Substitutions in a nanobody designed against an archaeal SlyX family protein

The target was a SlyX family protein from Archaea, with the sequence: MNQQEELMDSILNTDLEIIETVRSLQKENWNDENLKNQVTDLLKIHDETITKLRSLQSDDHGCDCGHDHS

The starting nanobody, numbered sequentially like the target, was: QVQLQESGGGLVQAGGSLRLSCAASGRSISDYAMGWFRKAPGKEREFVAAIRIISGIIYYADSVKGRFAFSRDNAKNTVYLQMNSLKPEDTAVYYCVAAKNLYGGGYSASDYDYWGQGTQVTVSS

Predicted starting complex, target first:
Amino acid sequence: MNQQEELMDSILNTDLEIIETVRSLQKENWNDENLKNQVTDLLKIHDETITKLRSLQSDDHGCDCGHDHS
Amino acid sequence: QVQLQESGGGLVQAGGSLRLSCAASGRSISDYAMGWFRKAPGKEREFVAAIRIISGIIYYADSVKGRFAFSRDNAKNTVYLQMNSLKPEDTAVYYCVAAKNLYGGGYSASDYDYWGQGTQVTVSS
């Protein structure tokens, strides 16, 4: 799996974990500080991963004709 | 594809301990949500413990909290389940499980794509 595919897979898994952590928070009536911290940490990981992906795509060296991103 | 092989099951008296191992091959376990399920006769497969891919948070079924401990050794490509204070109701076939992408909370057997063959744990009174 190339670097772009790895980053996209990591984004997917991070977002899936955010959803499940938020569902757990909802069950606790939004009153669980540990779960709030988990969401905060996952959002940071999401933002960092998106930044890496955008940096990779923007530095394609102008040659866009033969690079397989999938 | 990841292949999973459990070991460490057996017969133990109530109050005793066992450590289950699950050796993975074909892929690194660090890329997977890993977990343990169990099936007792006449019951559906039951969630025991798991670790999330991204956060690395380990979580347990209420019935085993405080008695079982999940761990991961990436160097050996192996996960473990330390089972202490065993009870007759812990008697089951224990399965190691994995998912590349965890589309649910990880509490349902259908959340996991890869399953080991299972190892029998029998707890006598």

All structures and binding outcomes described here were computed, not measured.

The first step, N101Y in the nanobody's CDR3, was predicted to be beneficial. The asparagine had hydrogen-bonded to target D9 and N13 and rested against L12. Tyrosine gave up the bond to N13 but kept the other contacts and added packing against D9, while the neighbouring binder residue K100 now formed a salt bridge with D9. A broad ring with a polar tip probably suits this mixed patch of acidic and hydrophobic surface. N101Y became part of the working design.

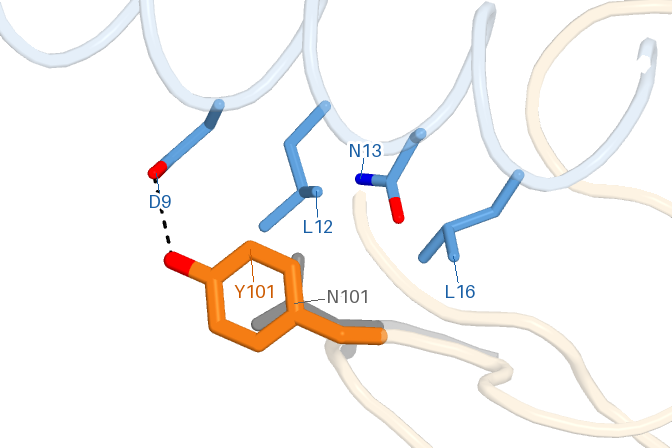
N101Y near target D9, L12, N13 and L16, with the old side chain in gray, the new one in orange and target residues in blue. These views use one predicted model apiece and draw its polar contacts as dashes; the text goes by what most predictions agree on, which may be fewer bonds.

With I54Y, in CDR2, predicted affinity fell sharply. The isoleucine had nestled among target N13, T14, E17, L42 and I45, its backbone hydrogen-bonded to E17. The tyrosine variant could not be placed reliably on the target, which suggests that this partly hydrophobic site depends on a close match in shape.

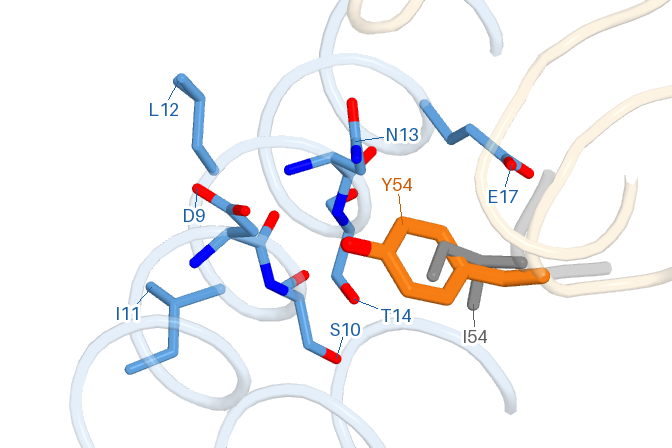
I54Y laid onto the earlier design's pose, with target residues D9 through T14 and E17.

I54S was predicted to be strongly deleterious and likewise gave no dependable binding mode. Serine is small and polar, so it presumably could not replace the isoleucine's hydrophobic contact with target L42 and I45. The working design kept I54.

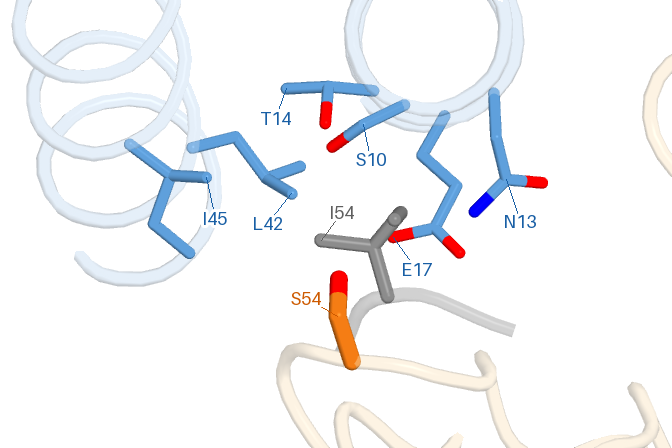
I54S with target S10, N13, T14, E17, L42 and I45.

The next step, L102I in CDR3, was predicted to be neutral. Leucine only grazed target N13 and L16, and isoleucine did the same. Moving a branch on such a peripheral side chain apparently mattered little, and the substitution was not carried forward.

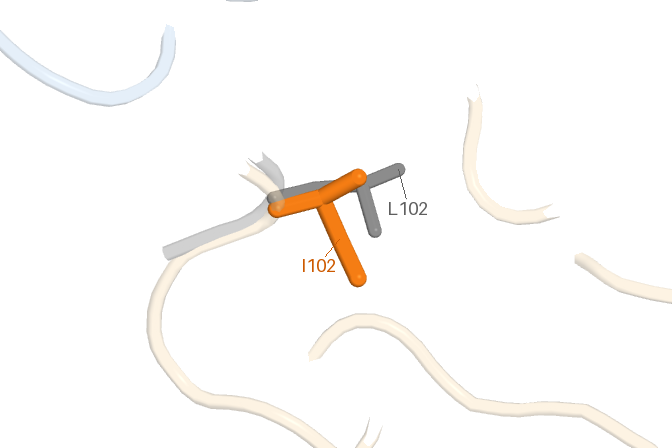
L102I, with no target residue near enough to be drawn.

G105Y, further along CDR3, made the nanobody much less likely to bind, by the model. Glycine had only brushed target E20, whereas tyrosine lay against it. Elsewhere, however, binder I53 lost its packing on target N13, K100 its salt bridge to D9, and Y101 its packing on L12. Making room for the ring may have shifted the nanobody, trading established contacts for one at the edge.

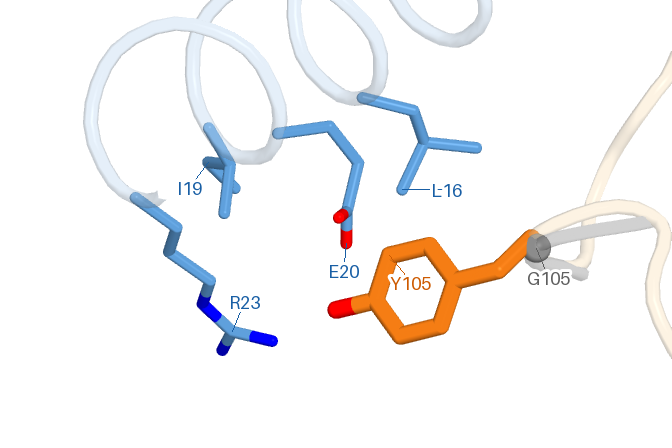
G105Y with the old binder laid onto the new pose, beside target L16, I19, E20 and R23.

Predicted affinity dropped steeply with K100N. This CDR3 lysine had paired with target D9 while its backbone hydrogen-bonded to N13, and without it the model found no convincing complex. Asparagine has the same backbone groups but is shorter and uncharged, so the loss of the ion pair on this acidic target is a plausible cause.

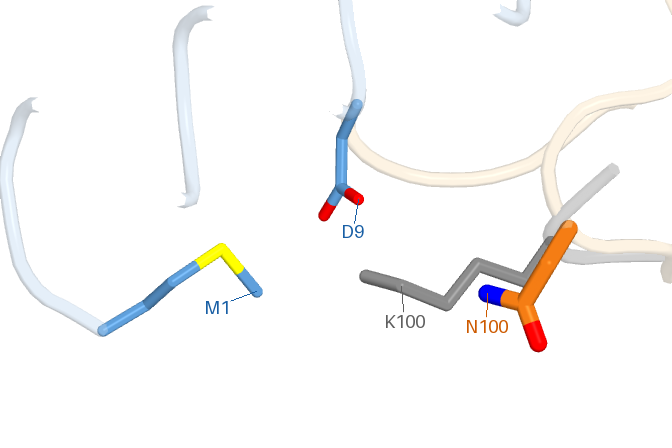
K100N laid onto the earlier design's pose, with target M1 and D9.

R52H, in CDR2, was predicted to be highly deleterious. The arginine had lain against target E17, and the histidine variant had no well-defined position on the target. Although arginine's contact was packing rather than a salt bridge, its length and positive charge may suit the acidic surroundings better than a short, mostly neutral ring.

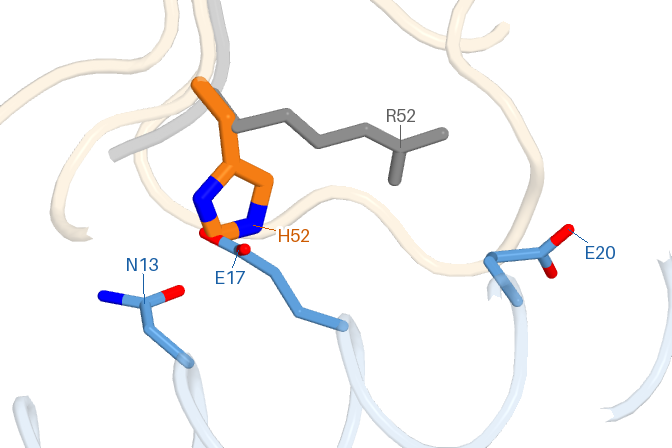
R52H laid onto the earlier design's pose, with target N13, E17 and E20.

The R52Y variant was far less likely to bind, by the model. Tyrosine still packed against target E17, as arginine had, so the contacts do not explain the loss. Simply covering the glutamate did not appear to be enough, and R52 stayed.

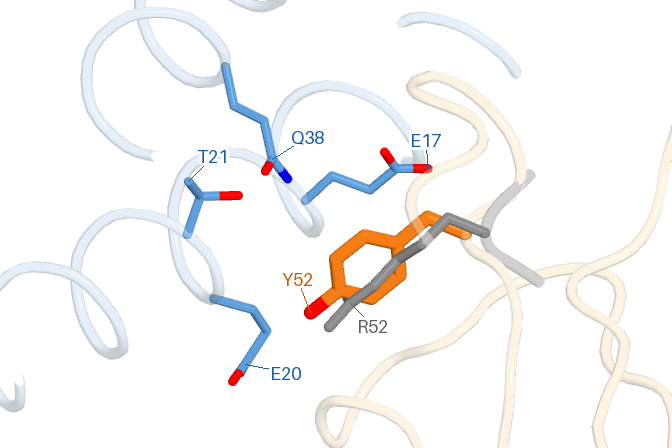
R52Y with target E17, E20, T21 and Q38.

G105S left predicted affinity essentially unchanged. Like glycine, serine made only glancing contact with target E20. The position therefore seemed able to take a small side chain, though without benefit, and the working design retained glycine.

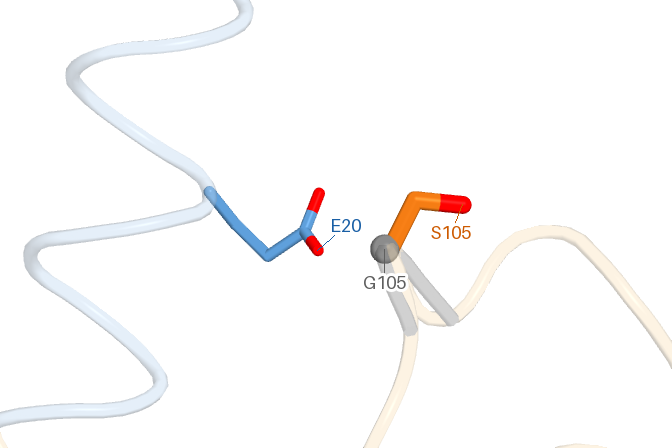
G105S beside target E20.

The CDR2 substitution I53N was predicted to be strongly deleterious. Isoleucine had packed against target N13 and hydrogen-bonded through its backbone to E17. Asparagine preserved the backbone bond but lost the packing, with no new hydrogen bond in return. The isoleucine's nonpolar surface seems to have mattered even against a polar partner.

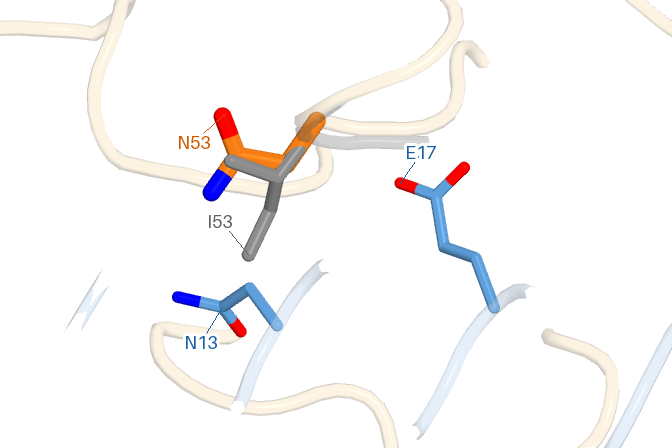
I53N with target N13 and E17.

For I54F, predicted affinity fell a long way. The model could not settle on a bound arrangement to replace the one in which isoleucine met target N13, T14, E17, L42 and I45. Phenylalanine is hydrophobic and lacks tyrosine's hydroxyl, so polarity alone could not account for the losses at this position. Taken with the tyrosine and serine results, this pointed to a need for a branched aliphatic side chain of about isoleucine's size.

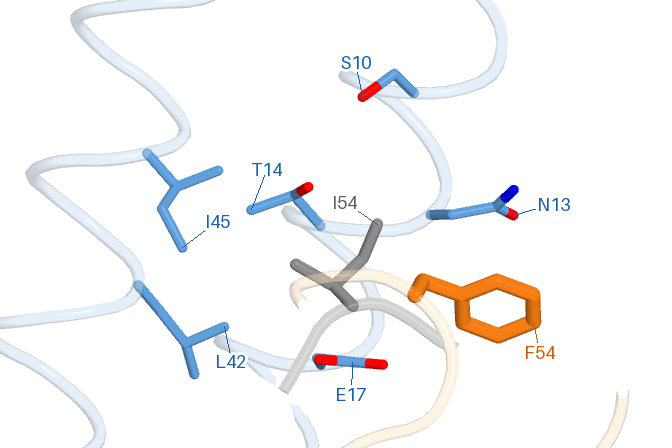
I54F with target S10, N13, T14, E17, L42 and I45.

I57P made binding much less likely, by the model. This CDR2 isoleucine had leaned on target Q38, and the proline variant yielded no trustworthy complex. Proline restricts the backbone and removes its amide hydrogen, so it may have distorted the loop carrying binder residues 52 to 55. That effect could not be separated from the loss of the side chain.

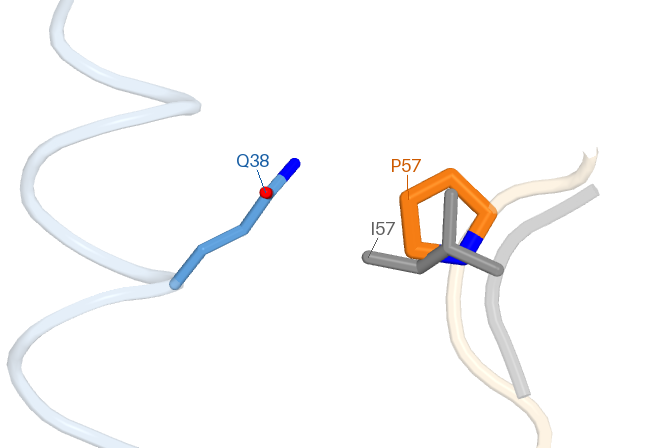
I57P laid onto the earlier design's pose, with target Q38.

G105R was predicted to be markedly deleterious. Where glycine had scarcely reached target E20, arginine packed against it, formed a salt bridge with it and hydrogen-bonded to S24. It also brought its positive charge close to target K27. Repulsion may have contributed, but uncharged tyrosine had also fared badly while serine was tolerated, making bulk the simpler common explanation. Attractive new contacts did not guarantee a better design.

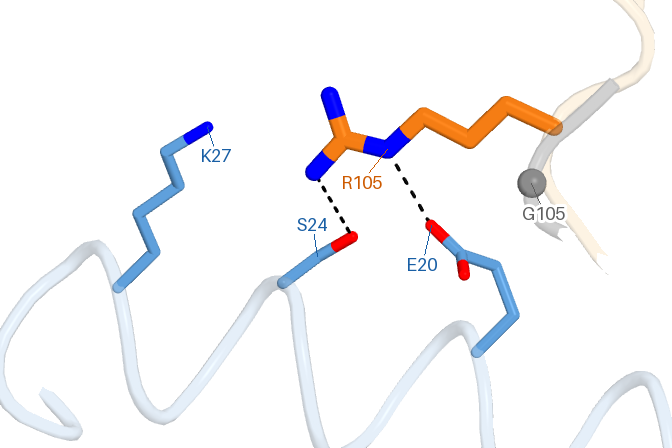
G105R with target E20, S24 and K27.

Predicted affinity fell heavily with R52N. Arginine's contact with target E17 gave way to a complex too uncertain to interpret. Histidine, tyrosine and asparagine all lack arginine's long, flexible, positively charged side chain, although these steps could not show whether shape or charge mattered more.

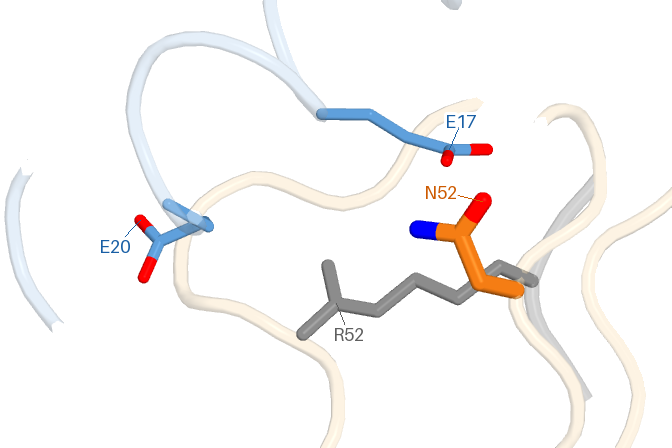
R52N laid onto the earlier design's pose, with target E17 and E20.

The Y101S variant was much less likely to bind than the working design, by the model. Serine hydrogen-bonded to target N13, as the original asparagine had, but lost tyrosine's hydrogen bond to D9 and its packing on D9 and L12. The salt bridge from binder K100 to D9 disappeared too. Since that bridge was present with tyrosine and absent with both smaller residues, the ring may have helped hold CDR3 in place as well as covering the target.

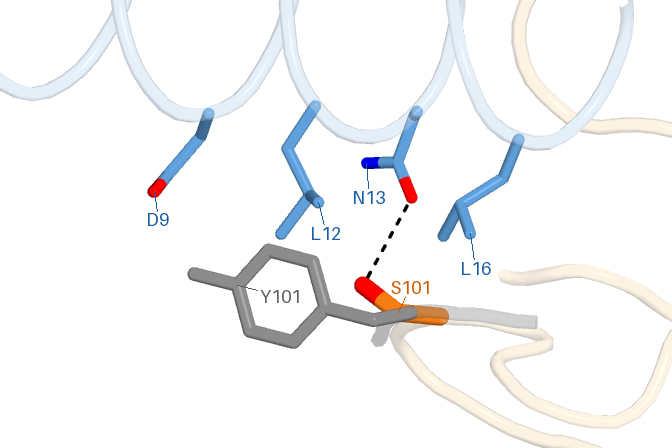
Y101S with target D9, L12, N13 and L16.

Y103Q, in CDR3, was predicted to be severely deleterious. The tyrosine had rested on target L16, and with glutamine there was no reliable pose. A flexible polar amide is probably a poor substitute for an aromatic face against a leucine, and Y103 was kept.

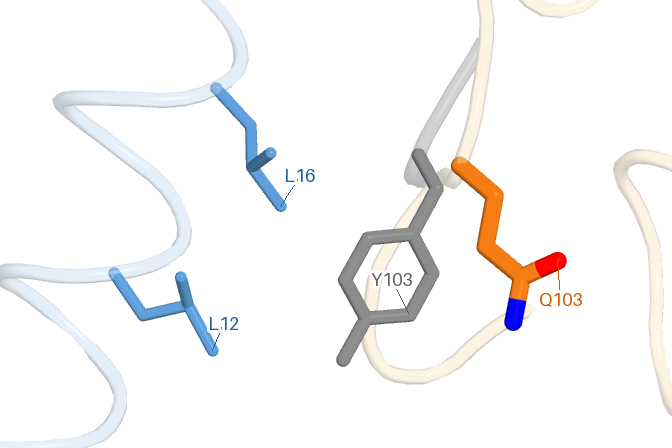
Y103Q laid onto the earlier design's pose, with target L12 and L16.

With S55L, in CDR2, predicted affinity rose. Serine had hydrogen-bonded to target E17 through both its backbone and its side chain. Leucine kept the backbone bond and exchanged the other for packing against target Q38 and L42. This probably extended the hydrophobic contact that binder I54 already made with L42, outweighing the lost hydrogen bond. S55L joined the working design.

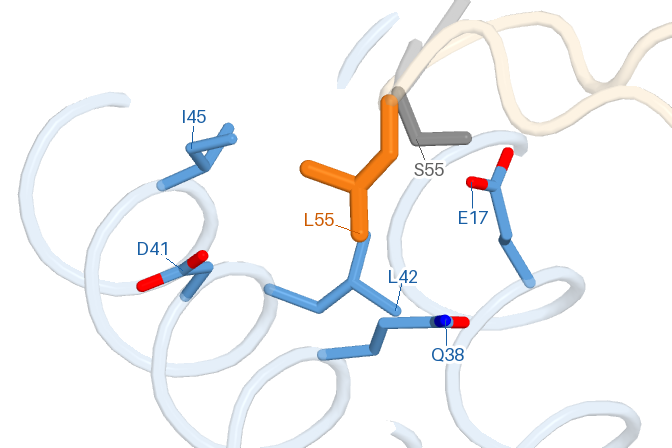
S55L with target E17, Q38, D41, L42 and I45.

The best design of the run thus carried S55L/N101Y. It had a confidently modelled interface, in which Y101 also packed against target N13, and was predicted to be far more likely to bind than the starting nanobody.

Its sequence was: QVQLQESGGGLVQAGGSLRLSCAASGRSISDYAMGWFRKAPGKEREFVAAIRIILGIIYYADSVKGRFAFSRDNAKNTVYLQMNSLKPEDTAVYYCVAAKYLYGGGYSASDYDYWGQGTQVTVSS

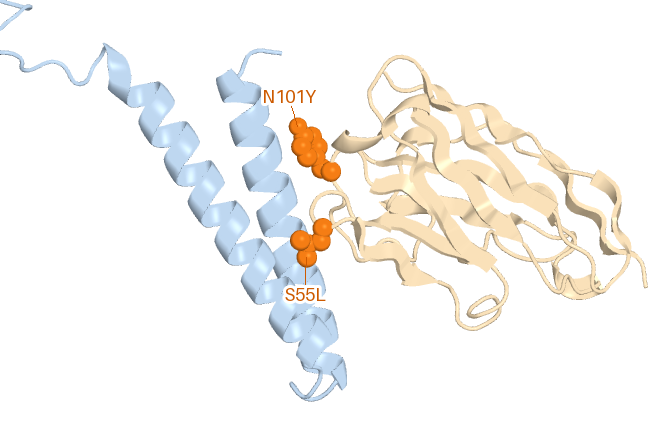
The whole final complex, with the target in pale blue, the binder in pale orange and the side chains that differ from the start as orange spheres.

On this helical target surface, the predictions favored branched aliphatic side chains in CDR2: I53 against target N13, I54 in the site bounded by N13, T14, E17, L42 and I45, L55 against Q38 and L42, and I57 against Q38. Target E17 was held by backbone hydrogen bonds from binder residues 53 to 55, with arginine preferred beside it at position 52. In CDR3, they favored a lysine at 100 to pair with target D9, a tyrosine at 101 to cover D9, L12 and N13, and another at 103 against L16. Position 102 accepted leucine or isoleucine, and 105 glycine or serine.

The predictions disfavored aromatic rings at 52 and 54, proline at 57, bulky residues at 105, and the smaller polar replacements tried at 52, 53, 54, 100, 101 and 103. Overall, they favored well-fitted packing within the existing footprint, even at the price of a hydrogen bond, over new contacts at its edge.